Mutations in a minibinder against Mesorhabditis choline-phosphate cytidylyltransferase

The starting design is an 86-residue minibinder modelled against choline-phosphate cytidylyltransferase from Mesorhabditis, possibly a single domain of it. All structures and outcomes here are computed predictions, not assay measurements.

Target: MKNGEFVPLTLTEIKRGIKPVGRPIRILCEGVFDLFHIGHVEVLRQAKCALPDIVLVSGVNTDEEVLEVKGHLPVMTFKERLMALKTCRYVDEVIEDLPYFYTVDWLNKHQIDLVAHDDLPYVPNVLGENSPMFHFYDQFKVSKRQA

Starting binder: GGKIVLLPADPYPIQKFKFLQQLKGLLILVKERKEKRSKEIFSTEQLVKIYKFIKDIKEDTDDEEIKDISQEILDETKDILLMDLN

A model of the two together, with the target as the first chain:
């Protein structure tokens, strides 16, 4: 009987060569993908090629959430960024409901086993020395006490 | 460029990795400003607090990718702190 509840494989199981029964491993690689360029394609290529026979799921953040979180709009609209992603040969599936801060329930909805992310340092978009990034340190001191 | 890392399908380690990646990028800017003798982003005291906080993250996590990026941040922060002594 199909119980309808998705249980992702753990990273440990996948590294040991364990595979899901009756389906491919699904890897999510998402981003803003503004001004879609060869660096974005290379990240998606590496994600697609990270393990054999996977389904690469991708998507882009909405304009509204990027503005809320980063303080500025992307140069390209949501529709433009989504269309650029849909033309990328390495992407098997494009989702359109990507939240900026996704939950376990959302990951399970799309049956995601792993998330792929680049390891390059993100250089903050500094609007001067009052960038929101300079305040994350204080926020993490408080969060450390709660975690 | 860089390489991709694989993370579990769990928002907590994913968001922690993204924060550490942003901090790593910010430390590049911190180092650049010290080399140019420009206005500093973090005081020495703040850099020491960052070091201790990231050490706790590294010790508390079971995720090897978070351990690895935490160690890179620890090394870079230490290098920046040594620039203050010279």

The binder's first strand pairs with the target's strand at Val115 and His117. Its first helix runs from target Thr103 to the loop around Pro121, and its second touches target Phe140 and Lys144.

Each variant is compared with the template, the best design so far. Mutated residues belong to the binder, and the residues they contact belong to the target.

1. G2L, L6I and K24I replace Gly2, whose backbone bonds to target Gln46; Leu6, which lies against Ile27, Ala50, Leu51, Leu114 and Ala116; and Lys24, which rests on Pro121. With these mutations, the binder is predicted to hold the target far less firmly. The pose shifts, and Leu2 adds contacts, but Ile6 retains only Leu114 and Ala116. Branching near the backbone may fit this hydrophobic patch poorly, although L6I is not tested alone.

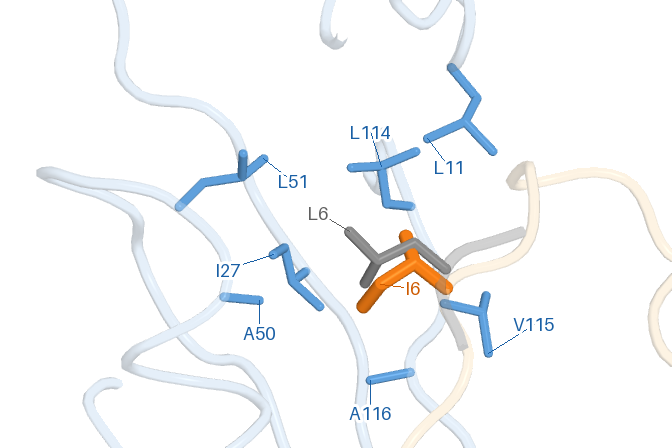
L6I near target Ile27, Leu114 and Ala116, with the old side chain gray, the new one orange and target residues blue. Each close-up shows one of several predicted models, with close polar atoms joined by dashes; the text follows the consensus of the predictions, so the two can differ.

2. I4V shortens a strand residue that touches target Val43 and Gln46. Relative to the template, predicted binding persists essentially unchanged. Val4 keeps both partners and adds Ala116, so the missing methyl group seems dispensable. The template retains isoleucine.

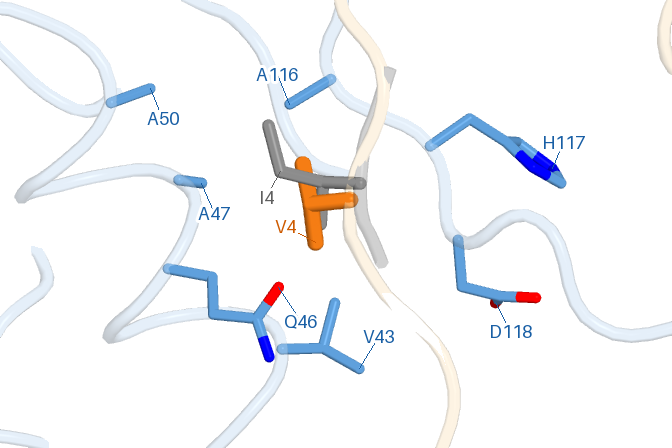
I4V beside target Val43, Gln46 and Ala116.

3. Consider Q21E, in the first helix, where Gln21 hydrogen-bonds to target His117, Asp118, Leu120 and Tyr122. Predicted affinity is lowered. The pose shifts, and Glu21 instead meets Lys70 and Tyr100. Glutamate lacks the amide's hydrogen-bond donor and would bring negative charge close to Asp118, which probably disfavors the original arrangement.

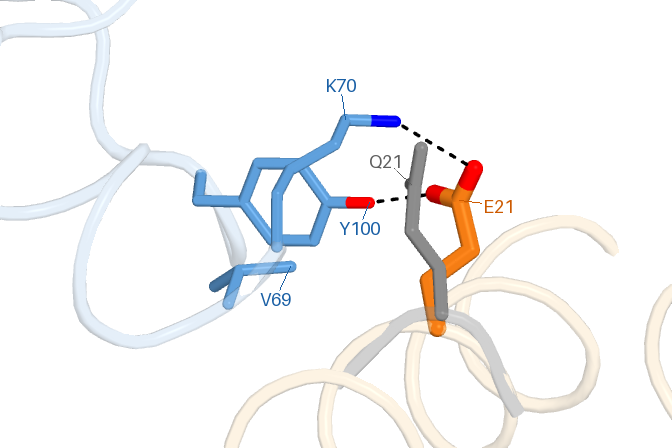
Q21E with target Val69, Lys70 and Tyr100, the template superimposed on the variant's pose.

4. L6V, I14A and K49Q alter Leu6 in its hydrophobic patch, Ile14 against target Tyr102 and Val115, and Lys49, which has no steady partner. They render the binder far less potent in the prediction. No reliable placement emerges. Shrinking both hydrophobic side chains plausibly removes too much packing, but their effects cannot be separated.

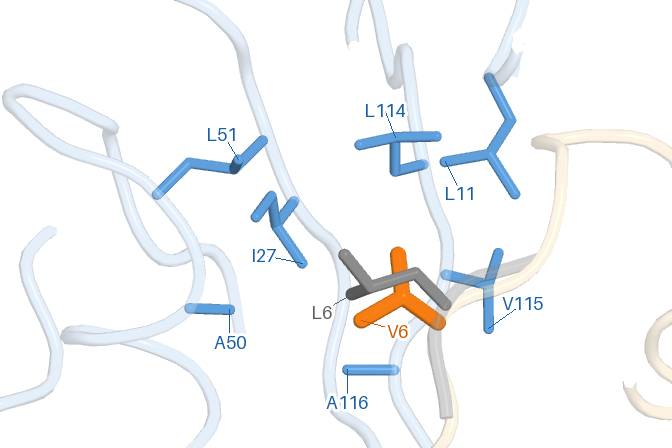
L6V among target Ile27, Ala50, Leu51 and Leu114.

5. K3R, I4T and I14E change Lys3, bonded through its backbone to target Asp119; Ile4, beside Val43; and Ile14, on Tyr102 and Val115. The combination appears highly detrimental to predicted binding. The model cannot settle on a pose. A hydroxyl at position 4 and a charge at 14 may both be costly against nonpolar surfaces.

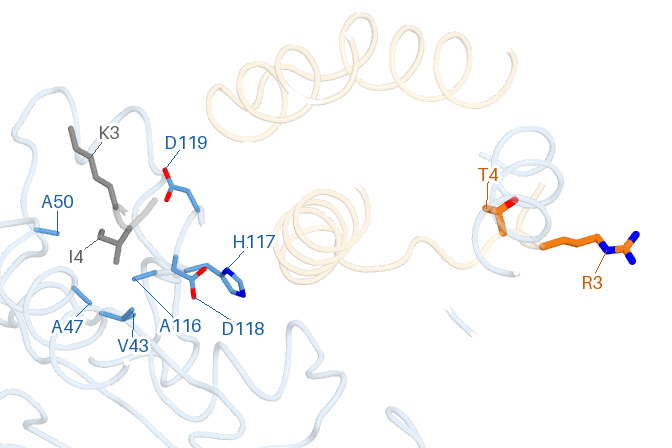
K3R and I4T near target Val43 and Asp119, the variant superimposed on the template's pose.

6. I50V trims a second-helix residue with no steady target contact. Swapped into the template, it does not appreciably alter predicted binding. Val50 also stays clear of the target, which likely explains the indifference. It is not retained.

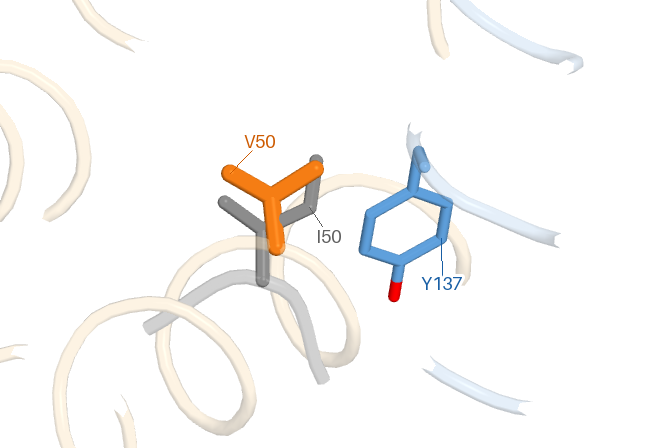
I50V with target Tyr137.

7. K24W replaces the first-helix lysine resting on target Pro121. With this mutation, the binder is predicted to hold the target more firmly. Trp24 covers both Pro121 and Leu120. Its broad ring probably suits this nonpolar stretch of loop better than lysine or the isoleucine of variant 1, which reach only Pro121. This variant becomes the template.

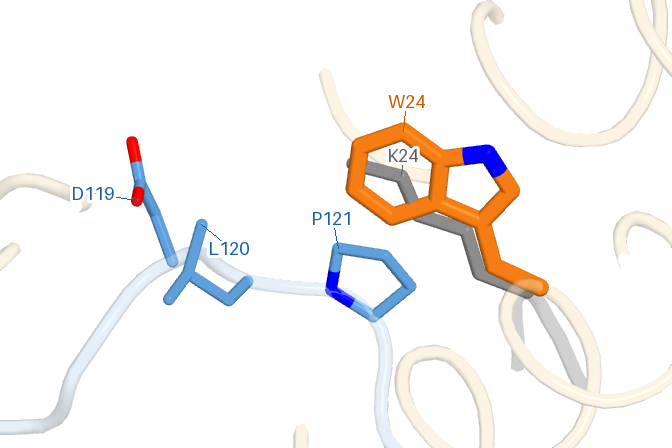
K24W beside target Leu120 and Pro121.

8. F17Y, G25V and K49E affect Phe17, which grazes target His117 to Asp119; Gly25, which skirts Pro121 to Val123; and the noncontacting Lys49. Predicted binding deteriorates sharply. No dependable pose results. Valine may crowd the target loop where glycine leaves room, though the other mutations could contribute.

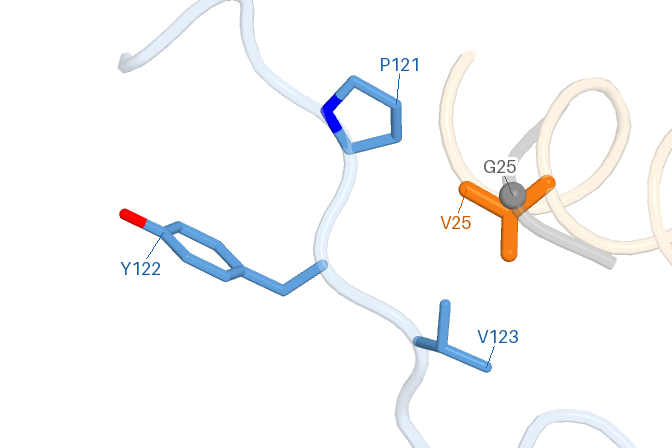
G25V beside target Pro121, Tyr122 and Val123.

9. Consider I4M, Y12R and L23Y. Ile4 now touches target Val43, Gln46, Ala47 and His117, Tyr12 has no steady partner, and Leu23 brushes Met133. Predicted affinity is lowered. Met4 gains Ala116 but loses Val43 and His117, while Arg12 and Tyr23 add nothing. Flexible methionine may fit less well than a branched, strand-favoring residue, but it is not isolated.

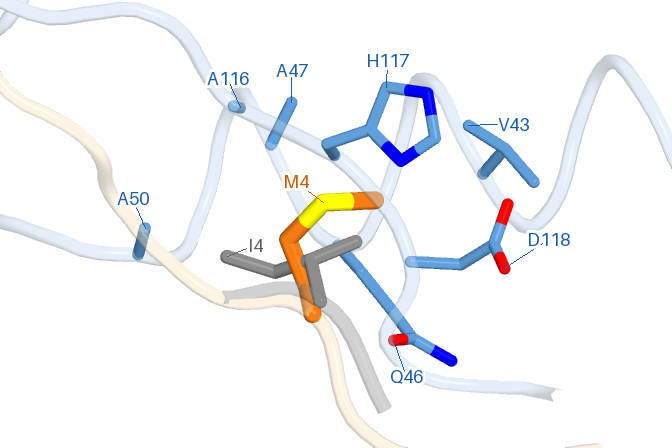
I4M among target Val43, Gln46, Ala47 and Ala116.

10. P11L replaces the proline at the start of the first helix, seated on target Thr103 and Val104. It renders the binder far less potent in the prediction. Leu11 makes only glancing contact with Tyr102 and Val104. Proline's compact ring probably both fits this surface and fixes the start of the helix.

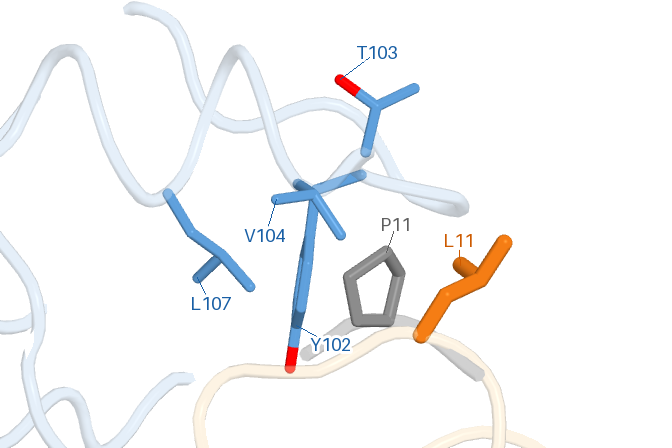
P11L near target Tyr102, Thr103 and Val104.

11. L6F, K16M and F19L change Leu6 in its patch, Lys16 on target Phe140, and Phe19 on Phe136 and Phe140. Together they appear inconsequential for predicted binding. Phe6 keeps the patch except Leu51, while Met16 and Leu19 preserve the aromatic partners. These sites seem to accept other sizeable hydrophobic groups. The template stands.

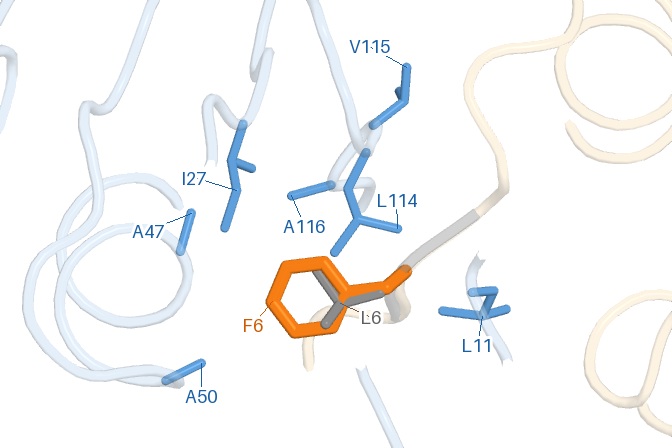
L6F among target Ile27, Ala50, Leu114 and Ala116.

12. K3R alone changes the residue whose backbone bonds to target Asp119. Swapped into the template, it leaves predicted binding about the same. Arg3 adds a salt bridge to Asp119, perhaps worth little if water competes for it. This points toward I4T or I14E as the trouble in variant 5. Lysine stays.

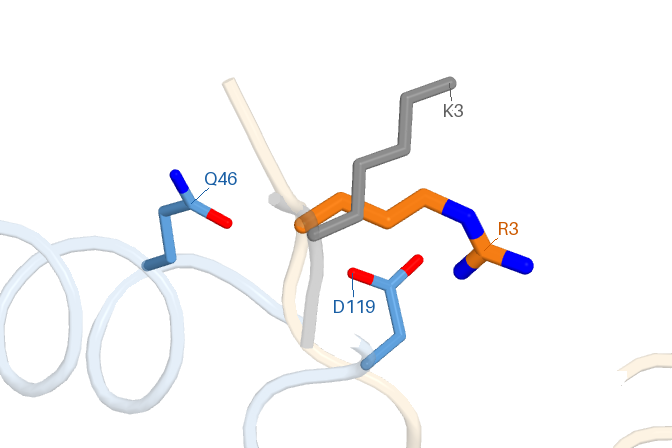
K3R with target Gln46 and Asp119.

13. V5L, K18Y and L29I replace Val5, paired with target His117; Lys18, salt-bridged to Glu30; and Leu29, lightly touching Val123. With them, the binder is predicted to hold the target far less firmly. Leu5 adds Asp119 and Ile29 settles on Val123, but Tyr18 exchanges the salt bridge for hydrogen bonds to Glu30 and Tyr102. Losing that charge pair is a plausible, unisolated cause.

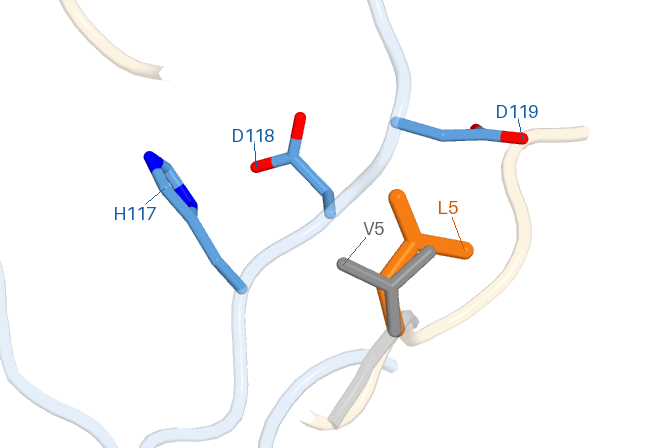
V5L beside target His117, Asp118 and Asp119.

14. A9E, L26Y and F42Y alter Ala9, in a loop against target Ile112 and Asp113; Leu26, on Met133; and the noncontacting Phe42. Predicted binding deteriorates greatly. Tyr26 gains partners and Tyr42 grazes Met133 and Phe134, while Glu9 leaves Ile112 but remains beside Asp113. Repulsion between these acids may contribute.

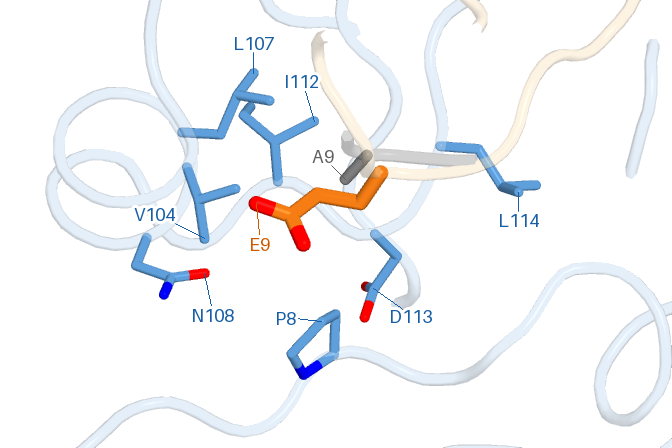
A9E near target Leu107, Ile112 and Asp113.

15. Consider P11L, K16V and F17V, which replace Pro11 on target Thr103 and Val104, Lys16 on Phe140, and Phe17 at the edge of His117. Predicted affinity is greatly lowered. The binder's position becomes uncertain. P11L is already damaging alone, and valines, which helices disfavor, may compound it.

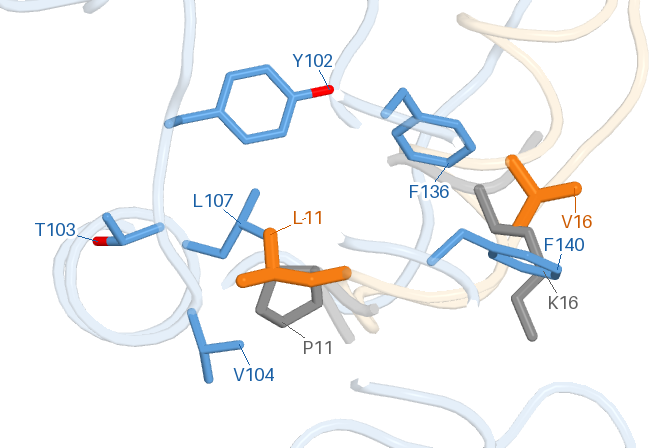
P11L and K16V with target Thr103, Val104 and Phe140.

16. F19L, I28F and F53Y change Phe19 on target Phe136 and Phe140, Ile28 on Pro121, and Phe53 on Phe140 and Lys141. They render the binder neither more nor less potent in the prediction. Leu19 adds Tyr137, Phe28 loses steady contact, and Tyr53 hydrogen-bonds to the backbone of Met133 and Phe134. Gains and losses may cancel, and none of the mutations is kept.

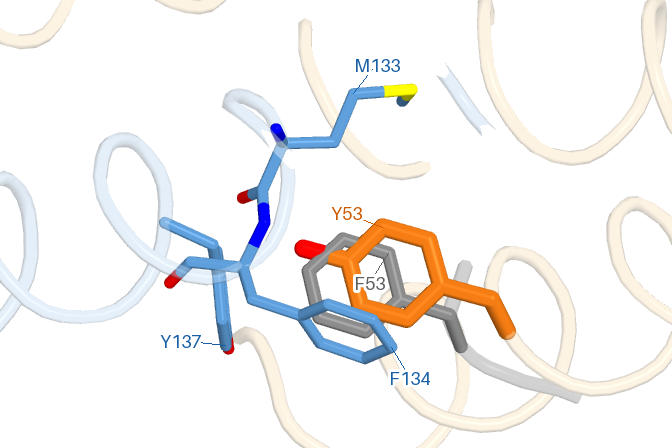
F53Y with target Met133, Phe134 and Tyr137, the template superimposed on the variant's pose.

17. I4V, V5I and Q15F alter Ile4 beside target Val43, Val5 paired with His117, and Gln15, which only brushes Phe101 and Tyr102. The combination appears beneficial to predicted binding. Val4 adds Ala116, Ile5 lays its side chain against His117, and Phe15 nestles among Phe101, Tyr102 and Phe140. Since I4V was neutral earlier, the added packing at 5 or 15 is the likelier source. This variant becomes the template.

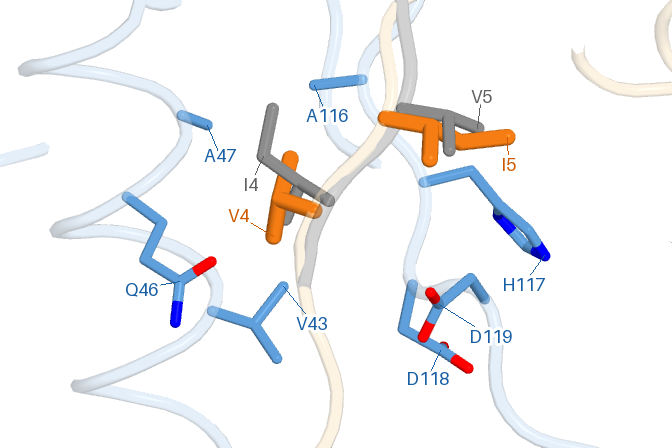
I4V and V5I near target Val43, Ala116 and His117.

18. A9K enlarges the loop alanine against target Ile112 and Asp113. Swapped into the template, it impairs predicted binding. Lys9 keeps both partners, reaches Pro8 and Leu107, and hydrogen-bonds to Asn108, so the contacts do not explain the decline. Considered alongside Glu9 in variant 14, the result suggests that a small residue suits this site.

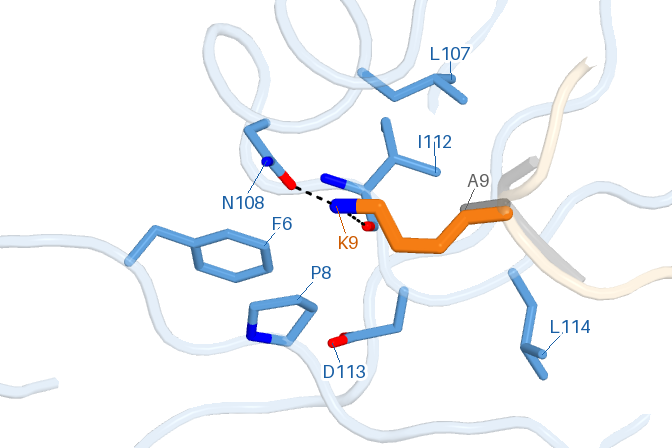
A9K among target Leu107, Asn108, Ile112 and Asp113.

19. I5V, L7Y and F19L change Ile5 on target His117, Leu7 paired with Val115, and Phe19, now on Met133, Phe134 and Tyr137. With them, the binder is predicted to hold the target far less firmly. Val5 loses its packing, Tyr7 meets His117, and Leu19 moves to Gln139 and Phe140. Binder Ala9 also loses its partners. Because F19L was tolerated in earlier combinations, the strand mutations are the stronger suspects.

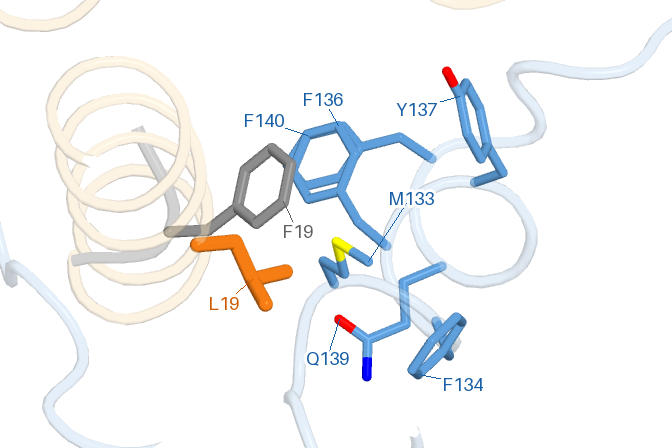
F19L near target Met133, Tyr137, Gln139 and Phe140.

The best design is variant 17, carrying I4V, V5I, Q15F and K24W. Its predicted binding is far better than that of the starting design, and its interface is modelled with confidence.

Final binder: GGKVILLPADPYPIFKFKFLQQLWGLLILVKERKEKRSKEIFSTEQLVKIYKFIKDIKEDTDDEEIKDISQEILDETKDILLMDLN

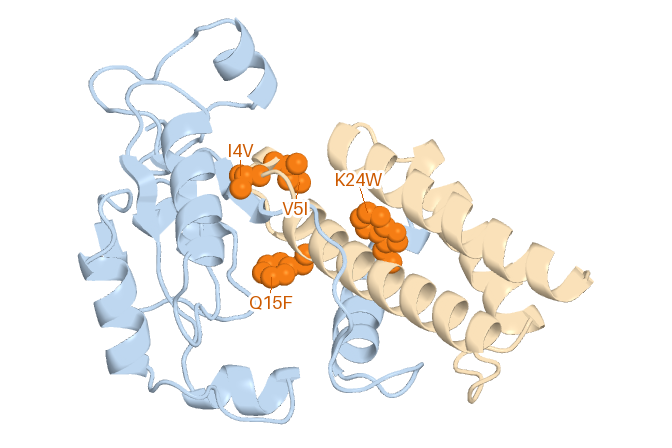
The final complex, with the target pale blue, the binder pale orange and side chains that differ from the start as orange spheres.

The predictions favor a binder strand paired with target Val115 and His117, with valine or isoleucine at binder position 4, isoleucine at 5, and leucine or phenylalanine at 6. Alanine at 9 and proline at 11 lead into the helix. There, the favored design has hydrophobic Ile14, aromatic Phe15 among the target's rings, Lys18 opposite target Glu30, the neutral amide of Gln21 at target Asp118, and broad Trp24 over target Pro121.

Single mutations argue against lysine at 9, leucine at 11 and glutamate at 21. Combined mutations argue, less certainly, against valine or isoleucine at 6, small or charged residues at 14, loss of the charge at 18, and bulk at 25. Added contacts alone do not ensure better predicted binding; the gains come with nonpolar packing that leaves the strand pairing and polar anchors intact.